Client: My target is a ChrR-like cupin domain-containing protein from Olsenella: MGKSQNGVTVFLPQDLNPAEHVFVSPRSGAKHQAITLHDDPKTGMNVQLTRYEKGMPLSVHTHESGKGMYVLRGTLHTDQGDLPAGSFVWWDAGTPMFHGATAAEDVDVLFIMDGPFDISYTGDVERV

My starting minibinder is: MEEIIIIRKEADVKNEELRERFLRKLARAIKDLVRNEDVIYIEVVIVPYGPGRVYAEIRARVRR

Co-folded model of the target and the binder:
Amino acid sequence: MGKSQNGVTVFLPQDLNPAEHVFVSPRSGAKHQAITLHDDPKTGMNVQLTRYEKGMPLSVHTHESGKGMYVLRGTLHTDQGDLPAGSFVWWDAGTPMFHGATAAEDVDVLFIMDGPFDISYTGDVERV
Amino acid sequence: MEEIIIIRKEADVKNEELRERFLRKLARAIKDLVRNEDVIYIEVVIVPYGPGRVYAEIRARVRR
């Protein structure tokens, strides 16, 4: 956990273990790990350290907020192609996207959303 | 032959404002489906997950 004092919050490397915070998508069973570094209660803006596991399922989706990712380690597989460590990508609010790890390795990103988290997946039609 | 329309959403609902925002979005999606005369039933599933988040799935069966 980070330490907060006098309006300042610090995370040291030993506080940044994404494996302690696992999320499993109810939709797909895909796992990702995330630590919230900042969450602004007024705007909903949030910053997370996120690990996507290799081979995770990918789904096209949109957010009502803008979303960005800086690639810390590994390769981020996206609608814009594969982005190596050191890349930064930003999707404006409402822009369709997908992102995750490649089949070869996990990817770590600094995740930034400029408002509250939400996802709308592209609608599907199944024939019965 | 029937088709199933599937609408999927996730949201942060950690406070009342965000919960109400999410419910309004969900209600709008349901309202659009109810207006479709070919829809014969609608299922809504809401699953809490993680701290303060929900996943919602709306399935609507449509007569061809």

How does it sit?

Consultant: All structures and outcomes here are computed, with nothing measured experimentally. The binder's first strand pairs, backbone to backbone, with the target stretch from Phe117 to Val128. Its helix offers Arg21 and Lys25 to target Glu64, while its other strands cover target Phe23, Pro26, Arg27 and Phe117.

Client: What does Asp12Asn + Asn15Arg + Arg53Tyr do?

Consultant: It is predicted to be beneficial and becomes the baseline. Asn12 keeps the backbone bond to target Phe117 while removing a negative charge near target Asp39. Arg15 forms a salt bridge with that aspartate and touches target Pro41. Tyr53 lies against target Phe23 and Phe117 and hydrogen-bonds to Gln48. Any of the three could contribute.

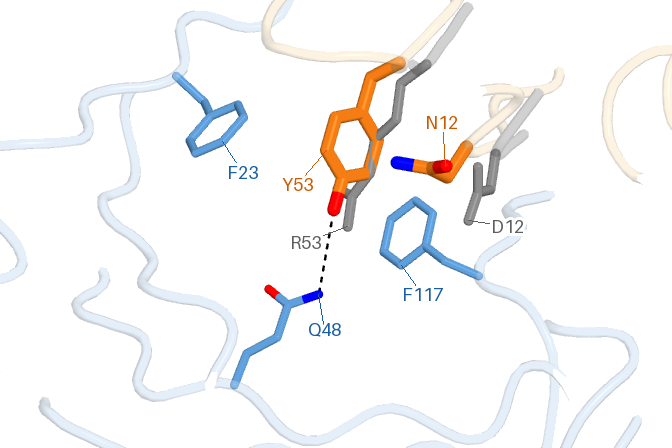
Arg53Tyr and Asp12Asn near target Phe23, Gln48 and Phe117, with old side chains gray, new ones orange and target residues blue. Only one of the repeated predictions is pictured each time, with dashes for its possible hydrogen bonds; a bond that most other predictions lack is treated as absent in the text.

Client: And Glu2Lys + Glu10Arg + Arg28Ser?

Consultant: That scores far below the baseline. Lys2 lets go of target Val128, Arg10 still touches target Tyr121 but lacks glutamate's hydrogen bond to it, and Ser28 loses a glancing contact with target Glu64. A loosened first strand may be responsible.

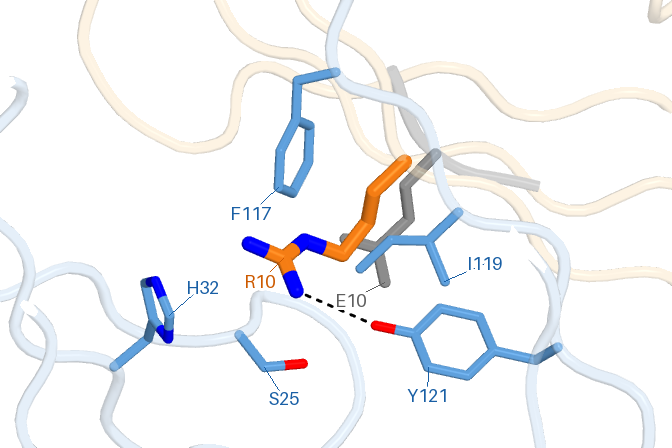
Glu10Arg beside target Phe117, Ile119 and Tyr121.

Client: What about Ala29Asp + Gly50Lys?

Consultant: The pair is predicted to be helpful and is carried forward. Lys50 rests on target Phe23, which glycine only grazed, while binder position 29 makes no lasting contact either way. Binder Arg15 trades its salt bridge for a bond to the backbone of target Pro41. The added packing is a plausible cause, though neither change is isolated.

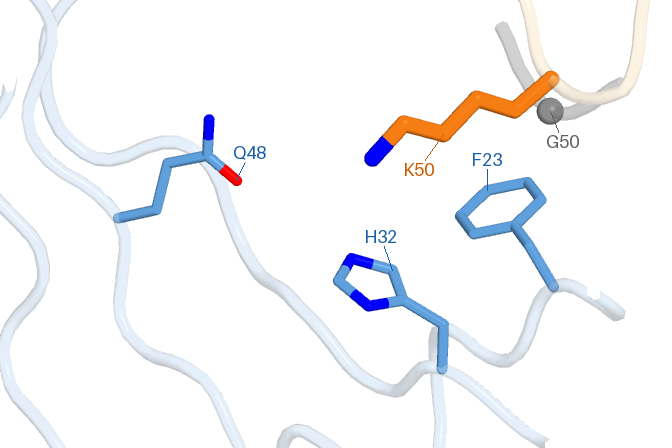
Gly50Lys with target Phe23, His32 and Gln48.

Client: How does Glu10Ala + Tyr49Glu + Tyr55Phe fare?

Consultant: It is predicted to be neutral, so the baseline stays. Ala10 keeps only its backbone bond to target Ile119, and contacts with target Pro26 disappear. Meanwhile, Glu49 reaches target Phe23 and Ser25, and salt bridges form with target Arg27 and Asp124. Gains and losses may cancel.

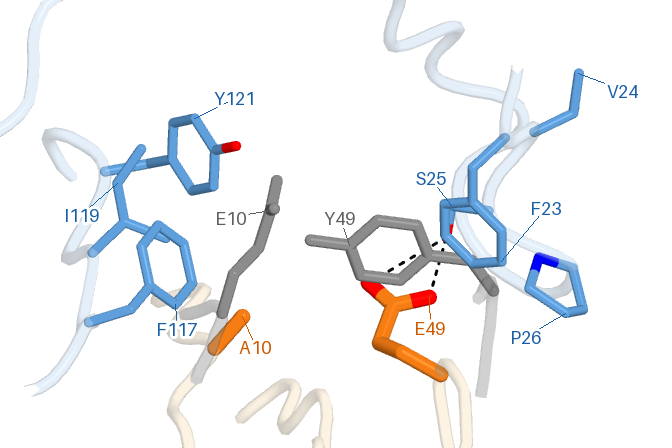
Glu10Ala and Tyr49Glu among target Phe23, Ser25, Pro26, Ile119 and Tyr121.

Client: And Lys9Leu + Asn12Gln + Tyr49Lys?

Consultant: This candidate is predicted to be very harmful. The original residues meet target Ser120, Phe117 and Pro26, respectively, but the altered binder cannot be placed reliably. Leucine cannot supply lysine's side-chain hydrogen bond, and Lys49 has no ring to lay against proline, but these explanations are conjecture.

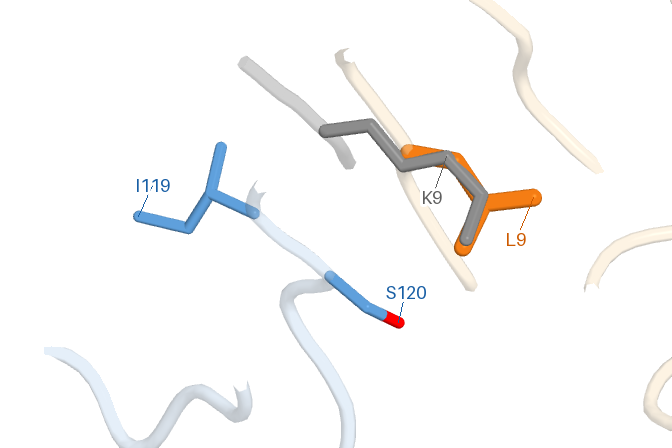
Lys9Leu near target Ile119 and Ser120.

Client: What happens with Arg15Thr alone?

Consultant: It is predicted to destabilize the complex. Arginine stretches from a binder loop to touch target Pro41 and hydrogen-bond to its backbone. Threonine does neither, probably because it is too short.

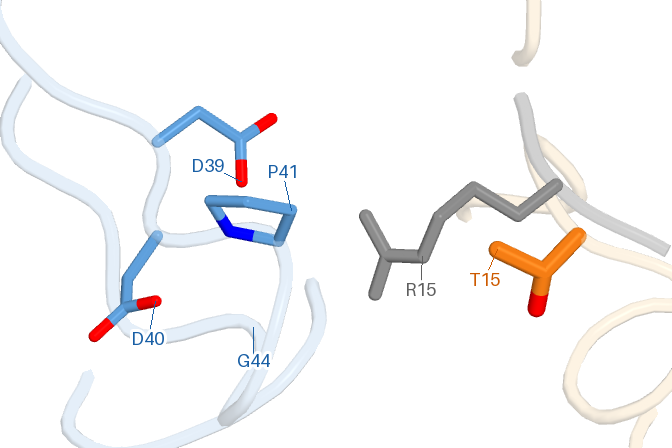
Arg15Thr with target Asp39, Pro41 and Gly44.

Client: And Arg21His, in the helix?

Consultant: It scores below the baseline. The salt bridge to target Glu64 becomes a hydrogen bond. Histidine is shorter and mostly uncharged, so this acidic spot seems to prefer a long, positive partner.

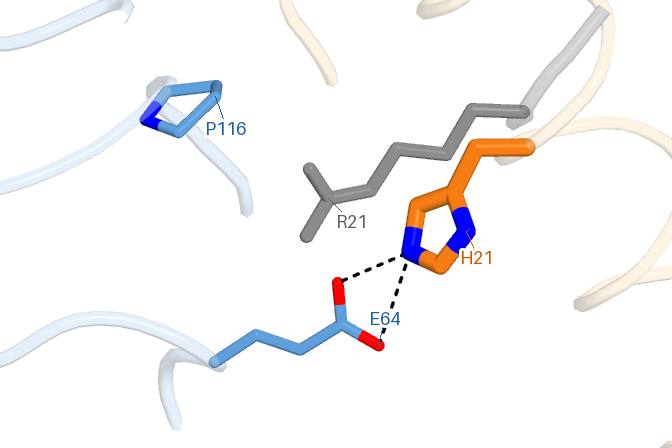
Arg21His near target Glu64 and Pro116.

Client: What about Ala11Leu + Tyr53Phe + Tyr55Phe?

Consultant: Together they are predicted to be strongly deleterious. Leu11 gains contact with target Asp118 and Phe53 stays on target Phe117, but Phe55 leaves target Pro26 and only brushes Arg27. Tyr55Phe also appears in the neutral candidate, so it cannot simply take the blame.

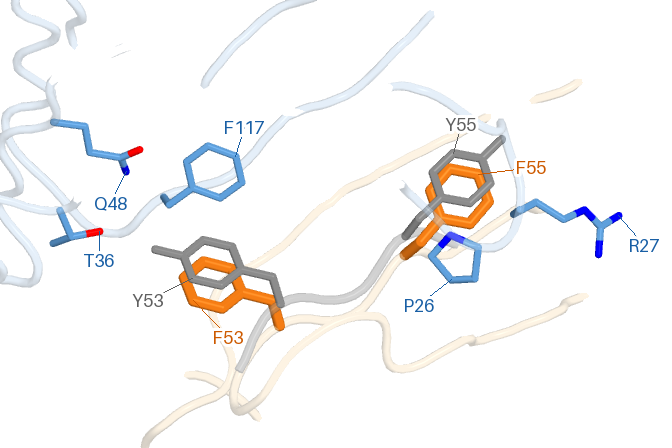
Tyr55Phe and Tyr53Phe with target Pro26, Arg27, Gln48 and Phe117.

Client: How does Glu2Ile compare?

Consultant: It is predicted to be harmful. The backbone bond to target Val128 survives, but the packing there goes, as does that of binder Ile6 on target Asp124. Branched isoleucine may fit this end of the strand less well.

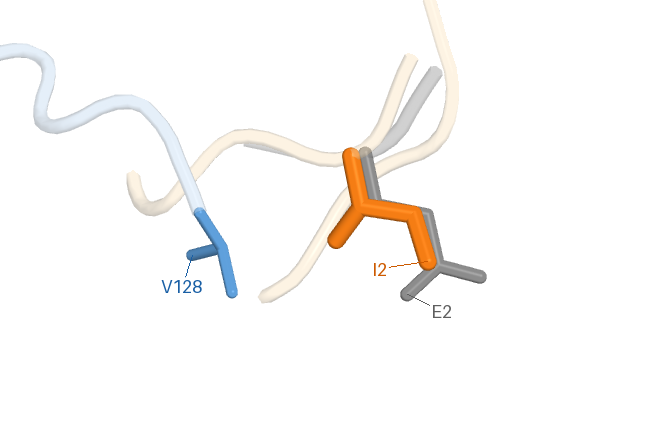
Glu2Ile beside target Val128.

Client: And Ile5Val + Arg8Lys + Arg21Pro?

Consultant: This scores far below the baseline, with no dependable placement on the target. In the baseline, Ile5 hardly meets target Asp124, whereas Arg8 lies against target Arg27 and Tyr121, and Arg21 pairs with target Glu64. Proline removes that charge and could distort the helix, but the effects cannot be separated.

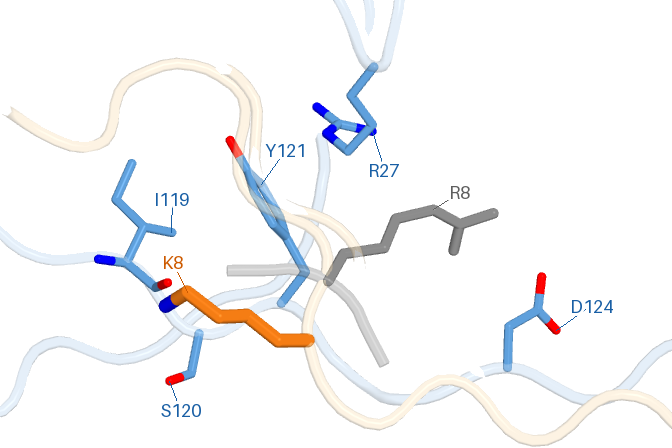
Arg8Lys, overlaid on the earlier design's pose, near target Arg27, Tyr121 and Asp124.

Client: What does Glu2Lys + Ala11Met + Leu18Phe give?

Consultant: It is predicted to be deleterious. Met11 reaches target Pro116 and Asp118, and Phe18 extends from target Pro116 to Lys42, Thr43 and Gly44. However, Lys2 keeps only its backbone bond to target Val128, binder Glu10 loses target Tyr121, and binder Arg15 loses its bond to target Pro41. The added bulk may displace more useful contacts.

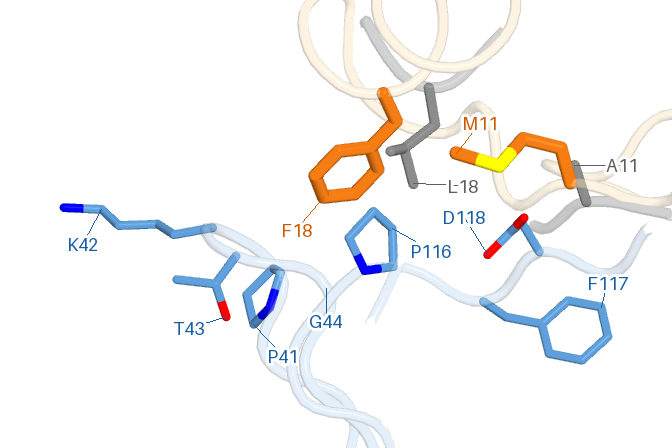
Leu18Phe and Ala11Met among target Lys42, Thr43, Gly44, Pro116 and Asp118.

Client: And Arg8Gly by itself?

Consultant: It is predicted to destabilize the complex severely, and no trustworthy arrangement emerges. Glycine removes the side chain lying against target Arg27 and Tyr121, and its flexibility probably undermines the strand pairing too.

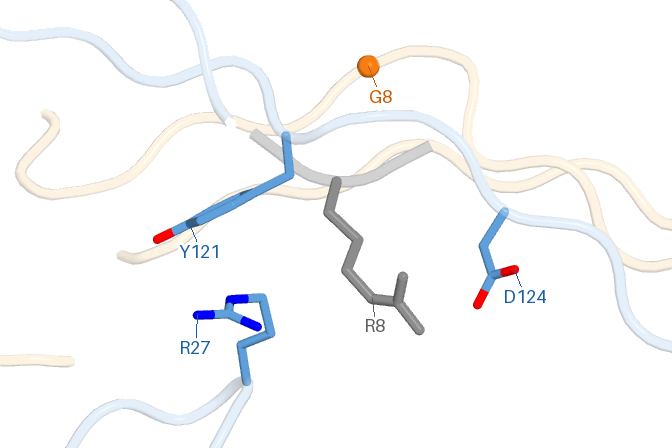
Arg8Gly, overlaid on the earlier design's pose, with target Arg27, Tyr121 and Asp124.

Client: What about Tyr53Lys + Arg61Met?

Consultant: That candidate is predicted to be very harmful. Lys53 still touches target Phe117, but Met61 loses target Val128. Binder Glu2 and Ile6 also lose their backbone bonds to target Val128 and Asp124, suggesting that the paired strands fray.

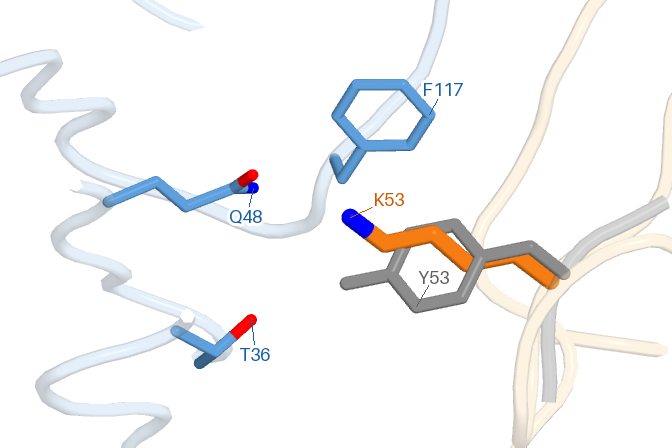
Tyr53Lys near target Thr36, Gln48 and Phe117.

Client: And Arg61Gln?

Consultant: It scores below the baseline. Like methionine, glutamine fails to maintain contact with target Val128. Arginine's reach may help secure that end of the interface.

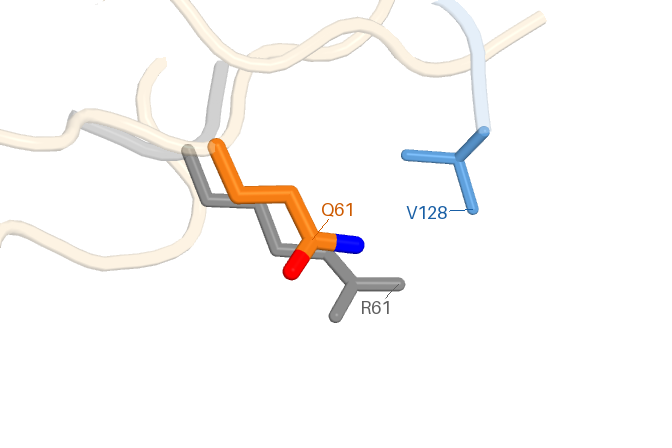
Arg61Gln with target Val128.

Client: How does Leu18Asp fare?

Consultant: It is predicted to stabilize the complex and joins the baseline. Aspartate touches target Pro116, as leucine does. Elsewhere, binder Arg15 bonds to the backbone of target Thr43, binder Ala11 meets target Asp118, and binder Arg8 forms a salt bridge with target Asp124, although that bridge also appears in poorer candidates. The local contact does not explain the gain, which may be indirect.

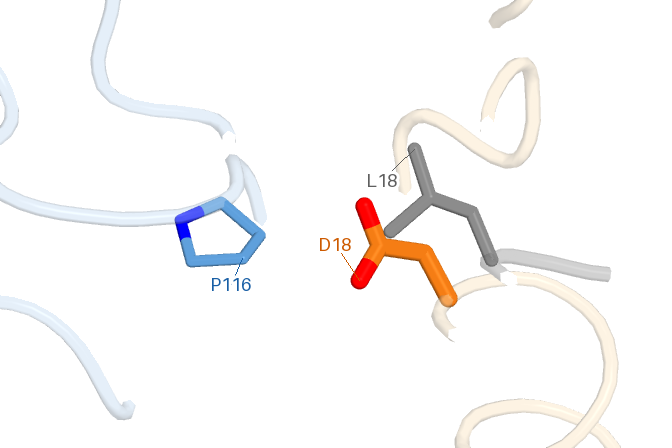
Leu18Asp beside target Pro116.

Client: And Lys50Thr?

Consultant: It is predicted to be strongly deleterious. In this baseline, Lys50 both rests on target Phe23 and hydrogen-bonds to target His32. Threonine keeps only the packing, presumably for lack of reach. The binder's loop also loses the bridge from Lys14 to target Asp39 and the bond from Arg15 to target Thr43.

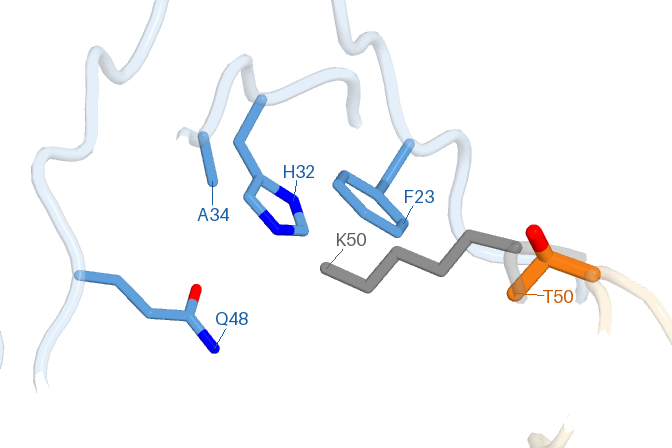
Lys50Thr with target Phe23, His32, Ala34 and Gln48.

Client: Which design is best overall?

Consultant: The one carrying Asp12Asn + Asn15Arg + Leu18Asp + Ala29Asp + Gly50Lys + Arg53Tyr. It scores far above the start, and its interface is predicted with confidence: MEEIIIIRKEANVKREEDRERFLRKLARDIKDLVRNEDVIYIEVVIVPYKPGYVYAEIRARVRR

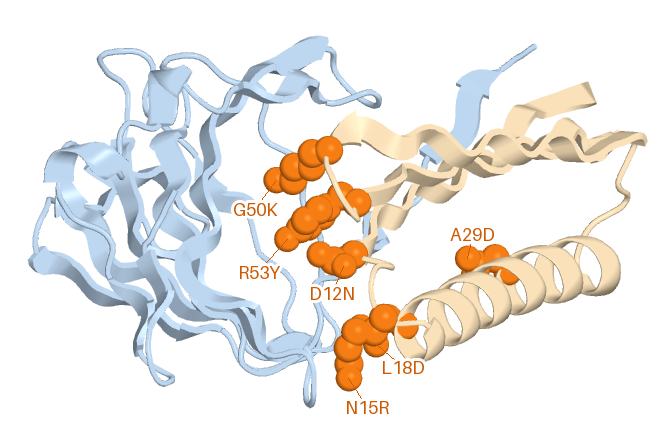
The whole final complex, with the target pale blue, the binder pale orange and side chains that differ from the start as orange spheres.

Client: So what does this target want from a binder?

Consultant: The predictions favor a first strand paired along target Phe117 to Val128, with binder Arg8 in the middle and binder Glu2 and Arg61 holding the Val128 end. They also favor long, positive side chains around it: Arg15 at the target's Pro41 to Gly44 loop, Arg21 at target Glu64, and Lys50 at target Phe23 and His32. At binder position 18, aspartate is preferred to leucine. Support for uncharged Asn12 and for Tyr53 and Tyr55 on the binder is less direct, since it comes only from combined changes.

The predictions argue against shortening those long side chains, putting glycine in the pairing strand, or assuming that more hydrophobic bulk will help. A new contact can come at the cost of existing ones, so judge each change across the whole interface.